The target was a type II toxin-antitoxin system MqsR family toxin from Piscirickettsia.

Target sequence: MIKKGTSFTKPTYCLDSIKAEFDRVESLRMTGIASRSIAELDFTLQDVVDCIQELEDNNFYKTMAPYTKGFTANHDVYKINYLEVDLYIKFQKVKDFFIVSFKEE

Starting antibody Fv, with heavy chain (HC) and light chain (LC) each numbered sequentially: VH: QVQLQQSGPELVKPGASVKISCKASGYTFTKYLVSWVKQRPGEGPEWIGRILPSIGRTSSTGKFKDKATLTADKSSNTAYIHLSSLTSEDSAVYFCARIRPRNILDYWGQGTTLTVSS VL: DIQMTQSPASLSASVGEAVTITCRLSENIYGWLAWYQQKQGKSPQLLVYRGNKLAEGVPSRFSGSGSGTQFSLKINSLQPEDFGTYYCQHVYQDIYTFGGGTKLEIK

This is the structural model for those sequences.
């Protein structure tokens, strides 16, 4: 069965690479769940870009293995207080980087 | 006490430029975006754009892209809007406002009346 | 494009009455509306955010409601200081949009 809840203390992905990818609204790629959460926060897409550009290594929280056996990518989780909102942000890279979660914790 | 104090009224001729200031106090200037809003007499507010003072990043509607330039000076806690190539259509009250998280405008400046007259 | 219609455009009411102002969106944006009050010659002031939360210092006679495509601001037991113009506001695709306004006047 899928290895549930496994986490790691080192990021899988280079944060500078994530920031280079998500440096403008047009380059954002995110899941439908992430998009809905952003809208429910009343965040603009520019807020998402600006928030990601504020991330630093000390915002890294954990890396999570995917639930599905035969999956393609780990998830790196970051936490940041941005504009007085405590955010939980999750990235993965399969072919391209994706924002998997962007939500208030 | 959060305050946004704007510069005084401006009377200018068509074709001129003007710079309106918005000095913030009572909060950490770099932690909140500042928005600019135009309001013509008898009309509702119209959003111009915003600036994130910590890094100077701006965004605005396409309508104001070539009309308005937004800047911020972190050392003086002051945001600015520069309006160029003024016409009578630019006559309005201009407000700055602090953007609270979730993109609401929680504190507003008192407004700066701009009159463009020949 | 998302169309937002604020209604009514004007409203006459007496002190002590209750009134409701509505903003309707042409489709669900999954976000919330804010409500502002503007008195003649003054800047707008935030009343309600995230659909139903009162800004600091706003009296409890104000309440917001709604979700999805329809949002309302209700004022119970109008006071003399409540007359003015009210605006809803949302953000969608990085654009801030205000409603057309509702002018609330003394009957």
């Amino acid at each position: 069965m899928i290895k549930k809840g496994t986490s790691f203390t080192k990021p899988t992905y280079c944060l500078d690479s994530i920031k280079a990818e998500f440096d403008r609204v047009e380059s954002l790629r995110m899941t439908g769940i992430a998009s809905r959460s952003i809208a429910e926060l009343d965040f603009t897409l520019q807020d998402v870009v600006d928030c990601i550009q504020e991330l630093e290594d000390n915002n890294f929280y954990k890396t999570m293995a995917p639930y599905t056996k035969g999956f393609t990518a780990n998830h790196d989780v970051y936490k940041i207080n941005y504009l007085e909102v405590d955010l939980y942000i999750k990235f993965q890279k399969v072919k391209d980087f994706f924002i998997v979660s962007f939500k208030e914790e | 006490q959060v305050q946004l104090q704007q510069s005084g009224p401006e009377l200018v001729k068509p074709g001129a430029s003007v710079k309106i200031s918005c000095k913030a106090s009572g909060y950490t200037f770099t932690k909140y975006l500042v928005s600019w809003v135009k309001q013509r007499p008898g009309e509702g507010p119209e959003w111009i754009g915003r600036i994130l003072p910590s890094i100077g990043r701006t965004s605005s509607t396409g309508k104001f892209k070539d009309k308005a330039t937004l800047t911020a000076d972190k050392s003086s806690n002051t945001a600015y809007i520069h309006l160029s190539s003024l016409t009578s259509e630019d006559s309005a009250v201009y407000f700055c406002a602090r953007i609270r998280p979730r993109n609401i405008l929680d504190y507003w400046g008192q407004g700066t009346t701009l009159t463009v007259s020949s | 494009d998302i169309q937002m219609t604020q209604s009514p455009a004007s409203l006459s009411a007496s002190v002590g009455e209750a009134v409701t102002i509505t903003c309707r969106l042409s489709e669900n944006i999954y976000g919330w509306l804010a409500w502002y009050q503007q008195k003649q010659g003054k800047s707008p002031q935030l009343l309600v955010y995230r659909g139903n939360k009162l800004a600091e210092g706003v009296p409890s006679r104000f309440s917001g409601s709604g979700s999805g495509t329809q949002f309302s601001l209700k004022i119970n037991s109008l006071q003399p200081e409540d007359f003015g113009t009210y605006y809803c506001q949302h953000v969608y695709q990085d654009i801030y949009t205000f409603g057309g306004g509702t002018k609330l006047e003394i009957k």

All structures and all effects of sequence changes were computational predictions, not measurements.

## Variant 1: LC G31->D

LC G31->D placed a carboxylate in CDR-L1, where the glycine had only grazed target A39 and D42. Owing to this edit, the complex was predicted to weaken, and the starting design remained the reference. No reliable binding arrangement emerged. Repulsion from target D42 was one plausible cause, and loss of glycine's backbone flexibility another.

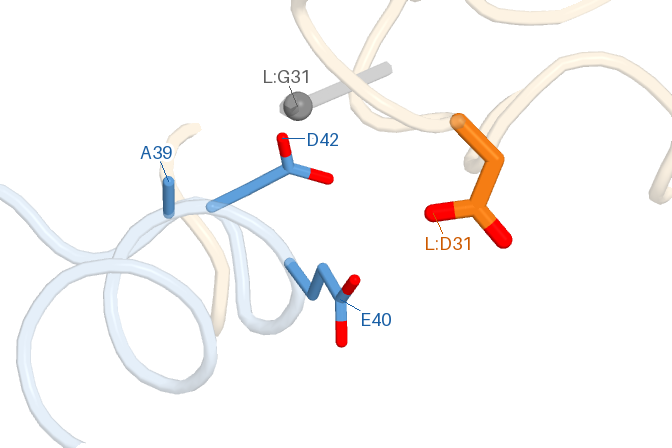
LC G31->D overlaid on the reference pose, with the old residue in gray, the new side chain in orange and target A39, E40 and D42 in blue. In every panel, a dashed line is a polar contact in that particular model; the description keeps to bonds found in a majority of the models.

## Variant 2: LC V91->P

LC V91->P replaced a CDR-L3 valine that had marginal contact with target D42 and T44. Within the binder, this change decreased the predicted affinity, and it was dropped. The variant could not be placed on the target with confidence. Proline restricts the backbone and lacks an amide hydrogen, so it may have distorted the loop.

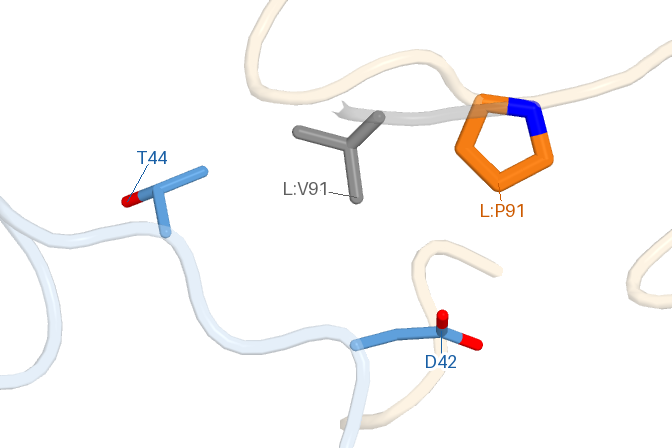
LC V91->P beside target D42 and T44.

## Variant 3: HC R50->H

HC R50->H replaced a CDR-H2 arginine that hydrogen-bonded to target T44 and formed a salt bridge with target D47. For this variant, computed affinity fell relative to the reference, which was retained. The modelled complex was too uncertain to show new contacts. Histidine, shorter and mostly neutral, probably could not reproduce the charge pairing.

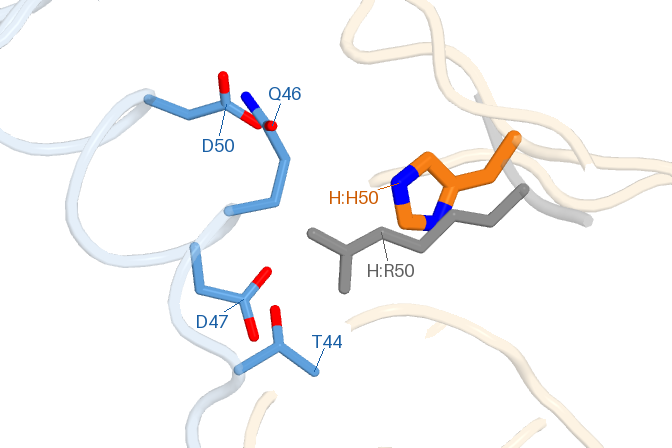
HC R50->H with target T44, Q46, D47 and D50.

## Variant 4: HC R57->S

HC R57->S shortened a CDR-H2 residue that lay against target Q46 and formed a salt bridge with target D50. For this variant, binding was predicted to improve, and it became the reference.

The serine hydrogen-bonded to both of these target helix residues. HC R50 gained a salt bridge with target D50 and lost its hydrogen bond to target T44. A small, neutral hydroxyl group may have fitted the helix better while leaving the carboxylate available to HC R50.

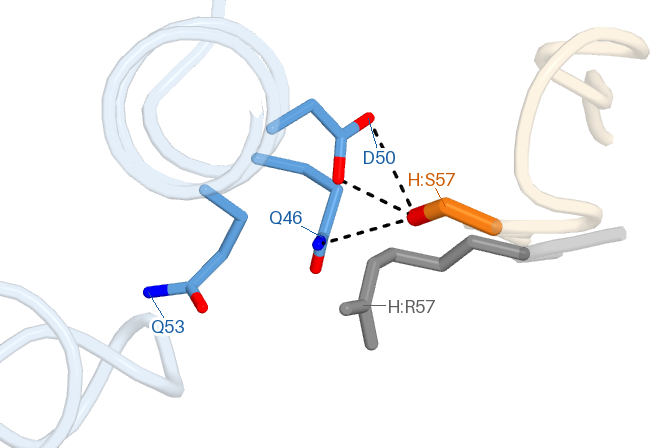
HC R57->S near target Q46, D50 and Q53.

## Variant 5: HC L52->Y

HC L52->Y introduced an aromatic ring in CDR-H2, where leucine had rested against target D50 and Y82. The predicted consequence was strengthened binding, and the edit joined HC R57->S in the reference.

The tyrosine hydrogen-bonded to target E54 and packed against target E54, Y82 and L83. HC K31 gained contacts with target N81 and E84, and HC I55 with target E54. The salt bridges from HC R50 to target D47 and from HC R102 to target E104 were lost, as was the hydrogen bond from HC S57 to target Q46. A broad ring with a polar tip apparently outweighed these losses.

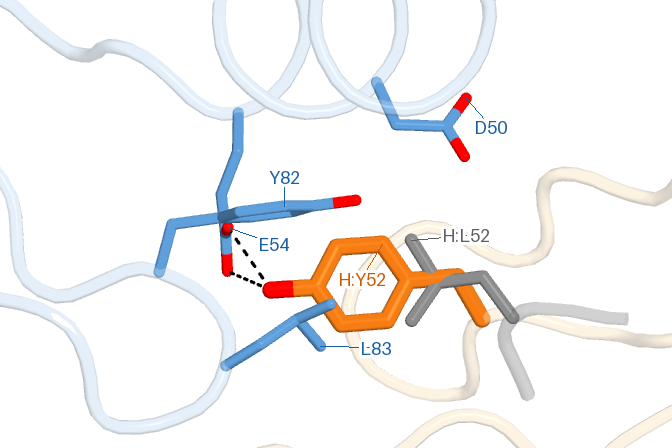
HC L52->Y among target D50, E54, Y82 and L83.

## Variant 6: HC I55->L

HC I55->L moved the branch point of a CDR-H2 side chain that touched target D50 and E54. Per the model, the edit probably did not alter affinity, and the reference kept isoleucine.

Leucine touched the same residues, suggesting that either aliphatic shape sufficed. Changes elsewhere, including a restored salt bridge from HC R50 to target D47 and lost HC K31 contacts, brought no evident net benefit.

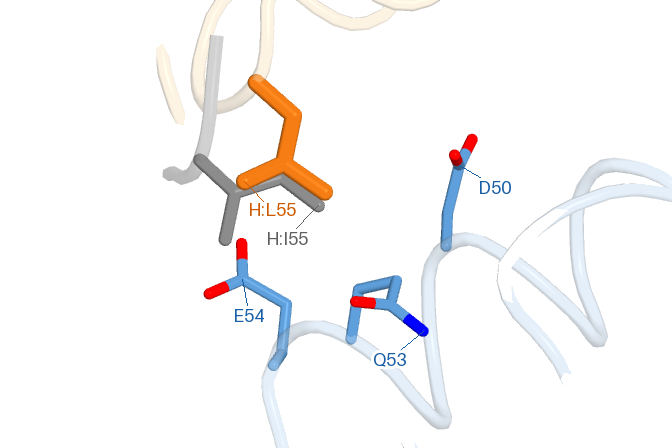
HC I55->L alongside target D50, Q53 and E54.

## Variant 7: HC R50->Y and HC P101->W

HC R50->Y replaced the arginine paired with target D50, while HC P101->W replaced a CDR-H3 proline resting on target L83. Owing to these edits, the modelled complex weakened greatly, and neither was kept. No dependable arrangement was found. Lost charge, added bulk or an altered loop shape could each have contributed, and this variant did not separate the two edits.

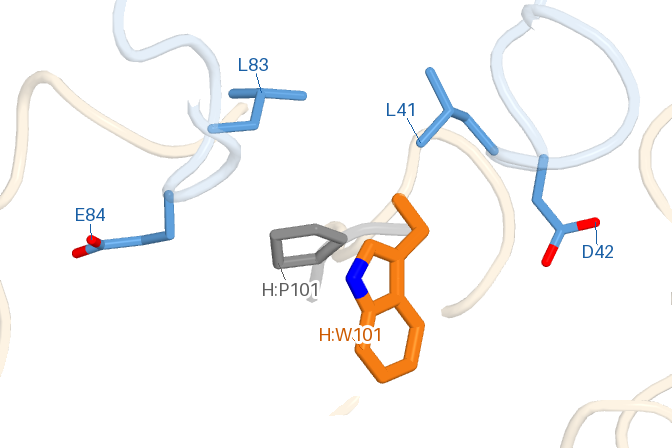
HC P101->W overlaid on the reference pose near target L41, D42, L83 and E84.

## Variant 8: HC R50->H

HC R50->H was now made in a reference whose arginine paired with target D50 instead of D47. Within this binder, the change sharply decreased the predicted affinity and was discarded. The pose was again uncertain. Histidine presumably lacked the reach and charge to serve either aspartate.

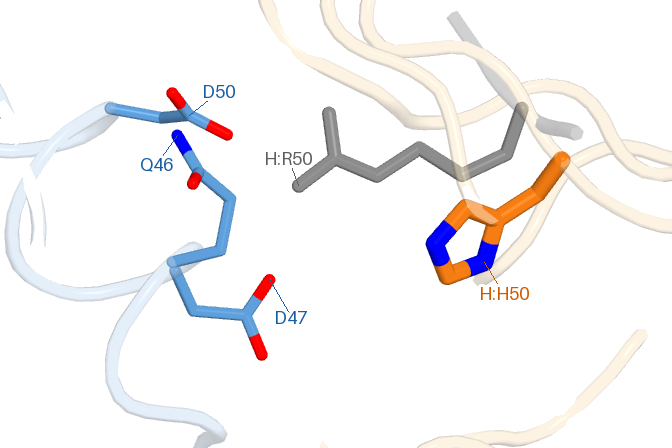
HC R50->H near target Q46, D47 and D50.

## Variant 9: HC R50->Y

HC R50->Y, this time alone, replaced the salt-bridge partner of target D50. For this variant, computed affinity fell steeply relative to the reference, which stood unchanged. No trustworthy pose resulted, and a large neutral ring appeared unable to substitute for a cation. This edit alone could account for the outcome of variant 7, leaving the effect of HC P101->W unknown.

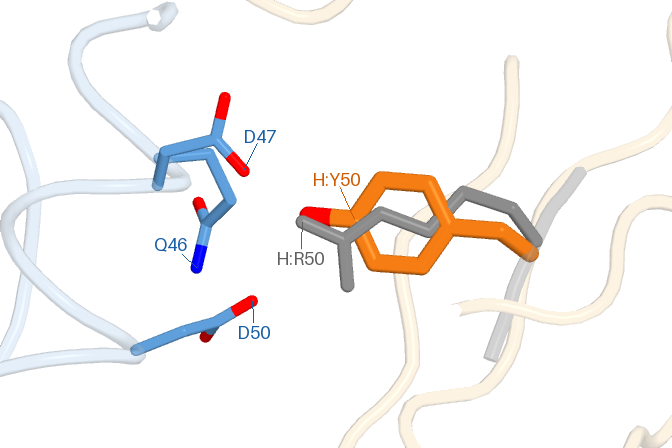
HC R50->Y overlaid on the reference pose with target Q46, D47 and D50.

## Variant 10: HC S57->D

HC S57->D put an acid in place of the serine hydrogen-bonded to target D50. For this variant, binding was expected to deteriorate severely, so serine was retained. New contacts could not be assigned reliably. Aspartate probably turned a hydrogen bond into repulsion between carboxylates.

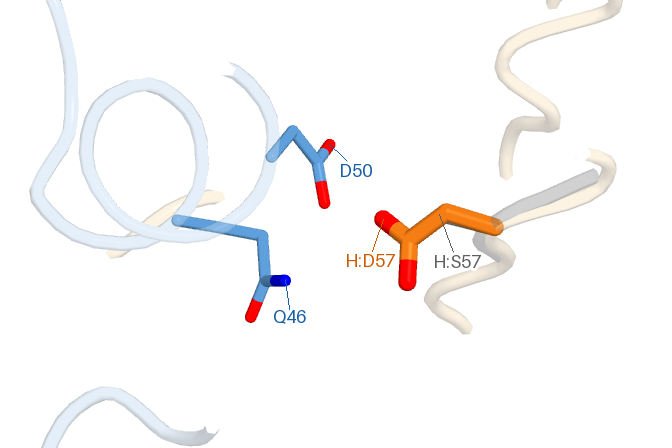
HC S57->D overlaid on the reference pose beside target Q46 and D50.

## Variant 11: HC R50->S

HC R50->S substituted a small polar residue for the arginine paired with target D50. The predicted consequence was greatly weakened binding, and the edit was dropped. The binder's placement was unresolved. Together with histidine and tyrosine, serine pointed to a need for a long, positively charged side chain here.

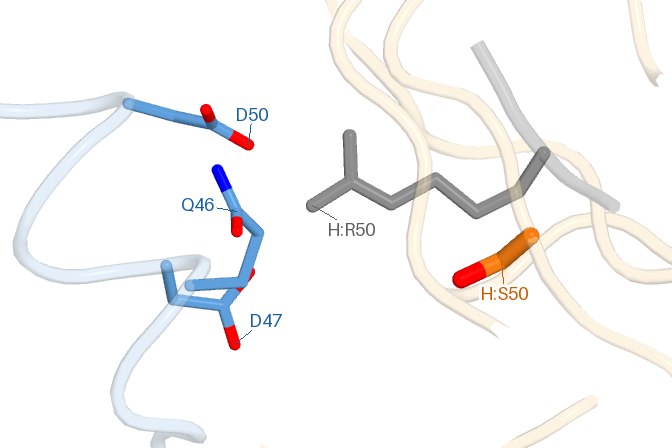
HC R50->S with target Q46, D47 and D50.

## Variant 12: HC Y52->A

HC Y52->A removed the phenol that hydrogen-bonded to target E54 and lay against target E54, Y82 and L83. Per the model, the edit probably lowered affinity by a wide margin, and tyrosine stayed.

Alanine only brushed target D50. Salt bridges returned from HC R50 to target D47 and from HC R102 to target E104, but apparently could not offset the loss of the tyrosine's contacts and those of HC K31.

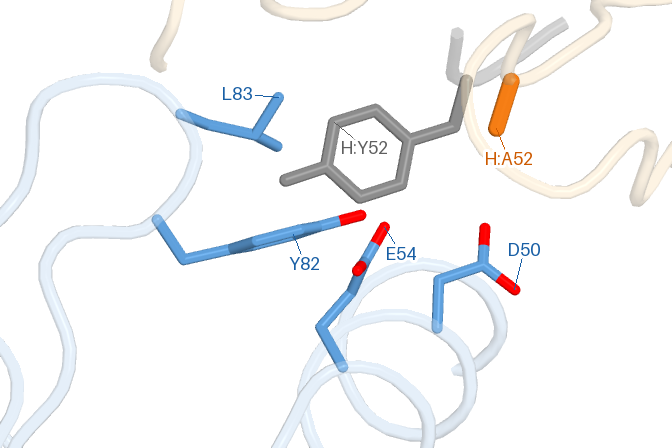
HC Y52->A among target D50, E54, Y82 and L83.

## Variant 13: HC Y52->R

HC Y52->R placed a cation where tyrosine spanned target E54, Y82 and L83. Owing to this edit, the complex was predicted to weaken greatly, and the reference was kept. No well-defined pose emerged. Although target acids lay nearby, positive charge seemed a poor substitute for the ring's shape and packing.

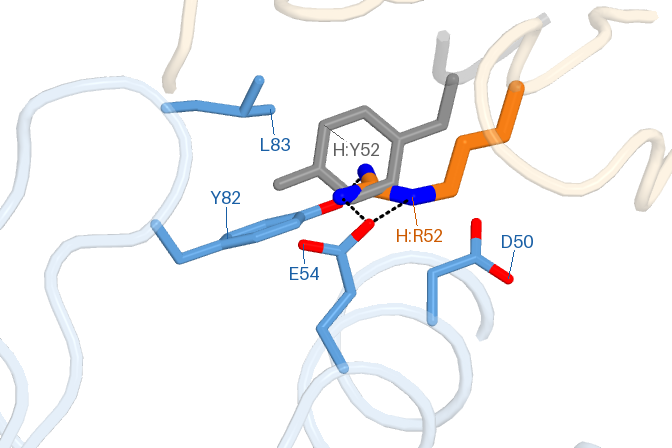
HC Y52->R with target D50, E54, Y82 and L83.

## Variant 14: HC P101->R and HC R102->Y

HC P101->R and HC R102->Y altered adjacent CDR-H3 residues. The proline had touched target L83, and the arginine target D42 and F43. Within the binder, these changes increased the predicted affinity, and both entered the reference.

HC R101 lay against target V85 and formed a salt bridge with target E104, while HC Y102 rested on target D42. HC Y32 regained a hydrogen bond to target E84, whereas HC K31 and L33 lost contacts. Shifting the positive charge along the loop may have improved its access to target E104, but neither edit could be credited alone.

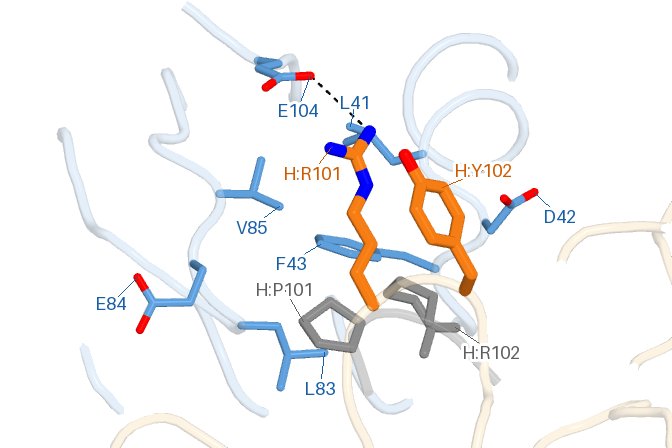
HC P101->R and HC R102->Y with target D42, F43, L83, V85 and E104.

## Variant 15: HC L33->I

HC L33->I changed a CDR-H1 leucine that only skimmed target D47, Y82 and L83. For this variant, computed affinity stayed about level with the reference, and the edit was not adopted. Isoleucine packed against target L83, and contacts shifted around target T44, L45 and Q46. These gains and losses may have roughly cancelled.

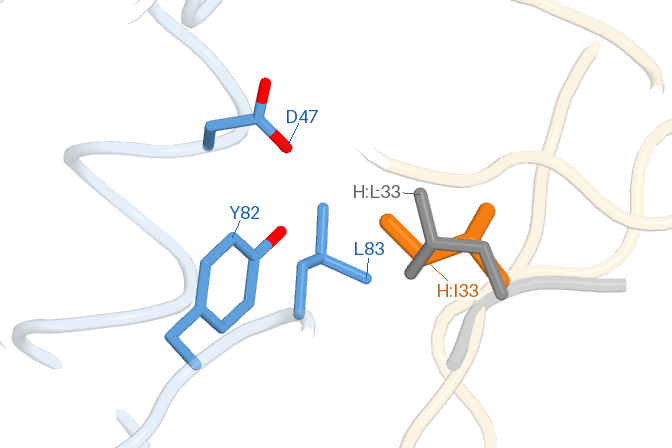
HC L33->I near target D47, Y82 and L83.

## Final design and target preferences

The best design carried HC L52->Y, R57->S, P101->R and R102->Y. It was predicted to bind far better than the starting design, with a confidently modelled interface.

Final sequence: VH: QVQLQQSGPELVKPGASVKISCKASGYTFTKYLVSWVKQRPGEGPEWIGRIYPSIGSTSSTGKFKDKATLTADKSSNTAYIHLSSLTSEDSAVYFCARIRRYNILDYWGQGTTLTVSS VL: DIQMTQSPASLSASVGEAVTITCRLSENIYGWLAWYQQKQGKSPQLLVYRGNKLAEGVPSRFSGSGSGTQFSLKINSLQPEDFGTYYCQHVYQDIYTFGGGTKLEIK

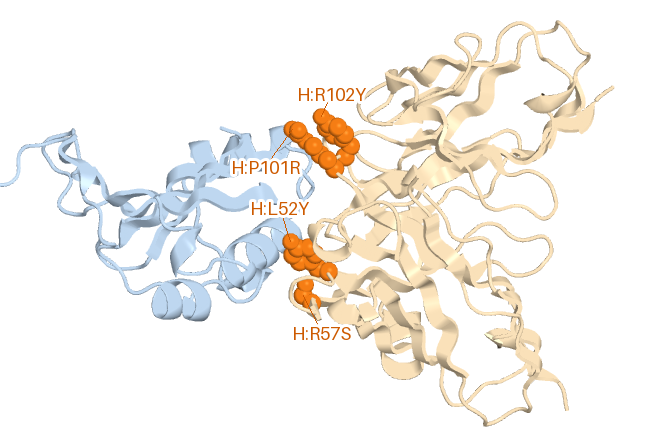
The whole final complex, with the target in pale blue, the binder in pale orange and side chains that differ from the start as orange spheres.

The predictions favored a mix of well-placed cations, neutral hydrogen-bond donors and aromatic rings against this acidic surface. CDR-H2 engaged the target helix, preferring arginine at HC 50 and serine at HC 57 for target D50, and tyrosine at HC 52 for target E54 and Y82. HC 55 accepted isoleucine or leucine, as did HC 33. In CDR-H3, HC R101 and Y102 were favored as a pair, meeting target E104 and D42. Further contacts, untested by edits, linked HC Y32 to target E84, HC S54 to target E54, HC N103 and LC R50 to target D42, and LC D94 to target T44.

The predictions disfavored aspartate near target acids at HC 57 or LC 31, proline at LC 91, alanine at HC 52 and every replacement tried for HC R50. Positive charge was not favored everywhere, since arginine fared worse than serine at HC 57 and far worse than tyrosine at HC 52.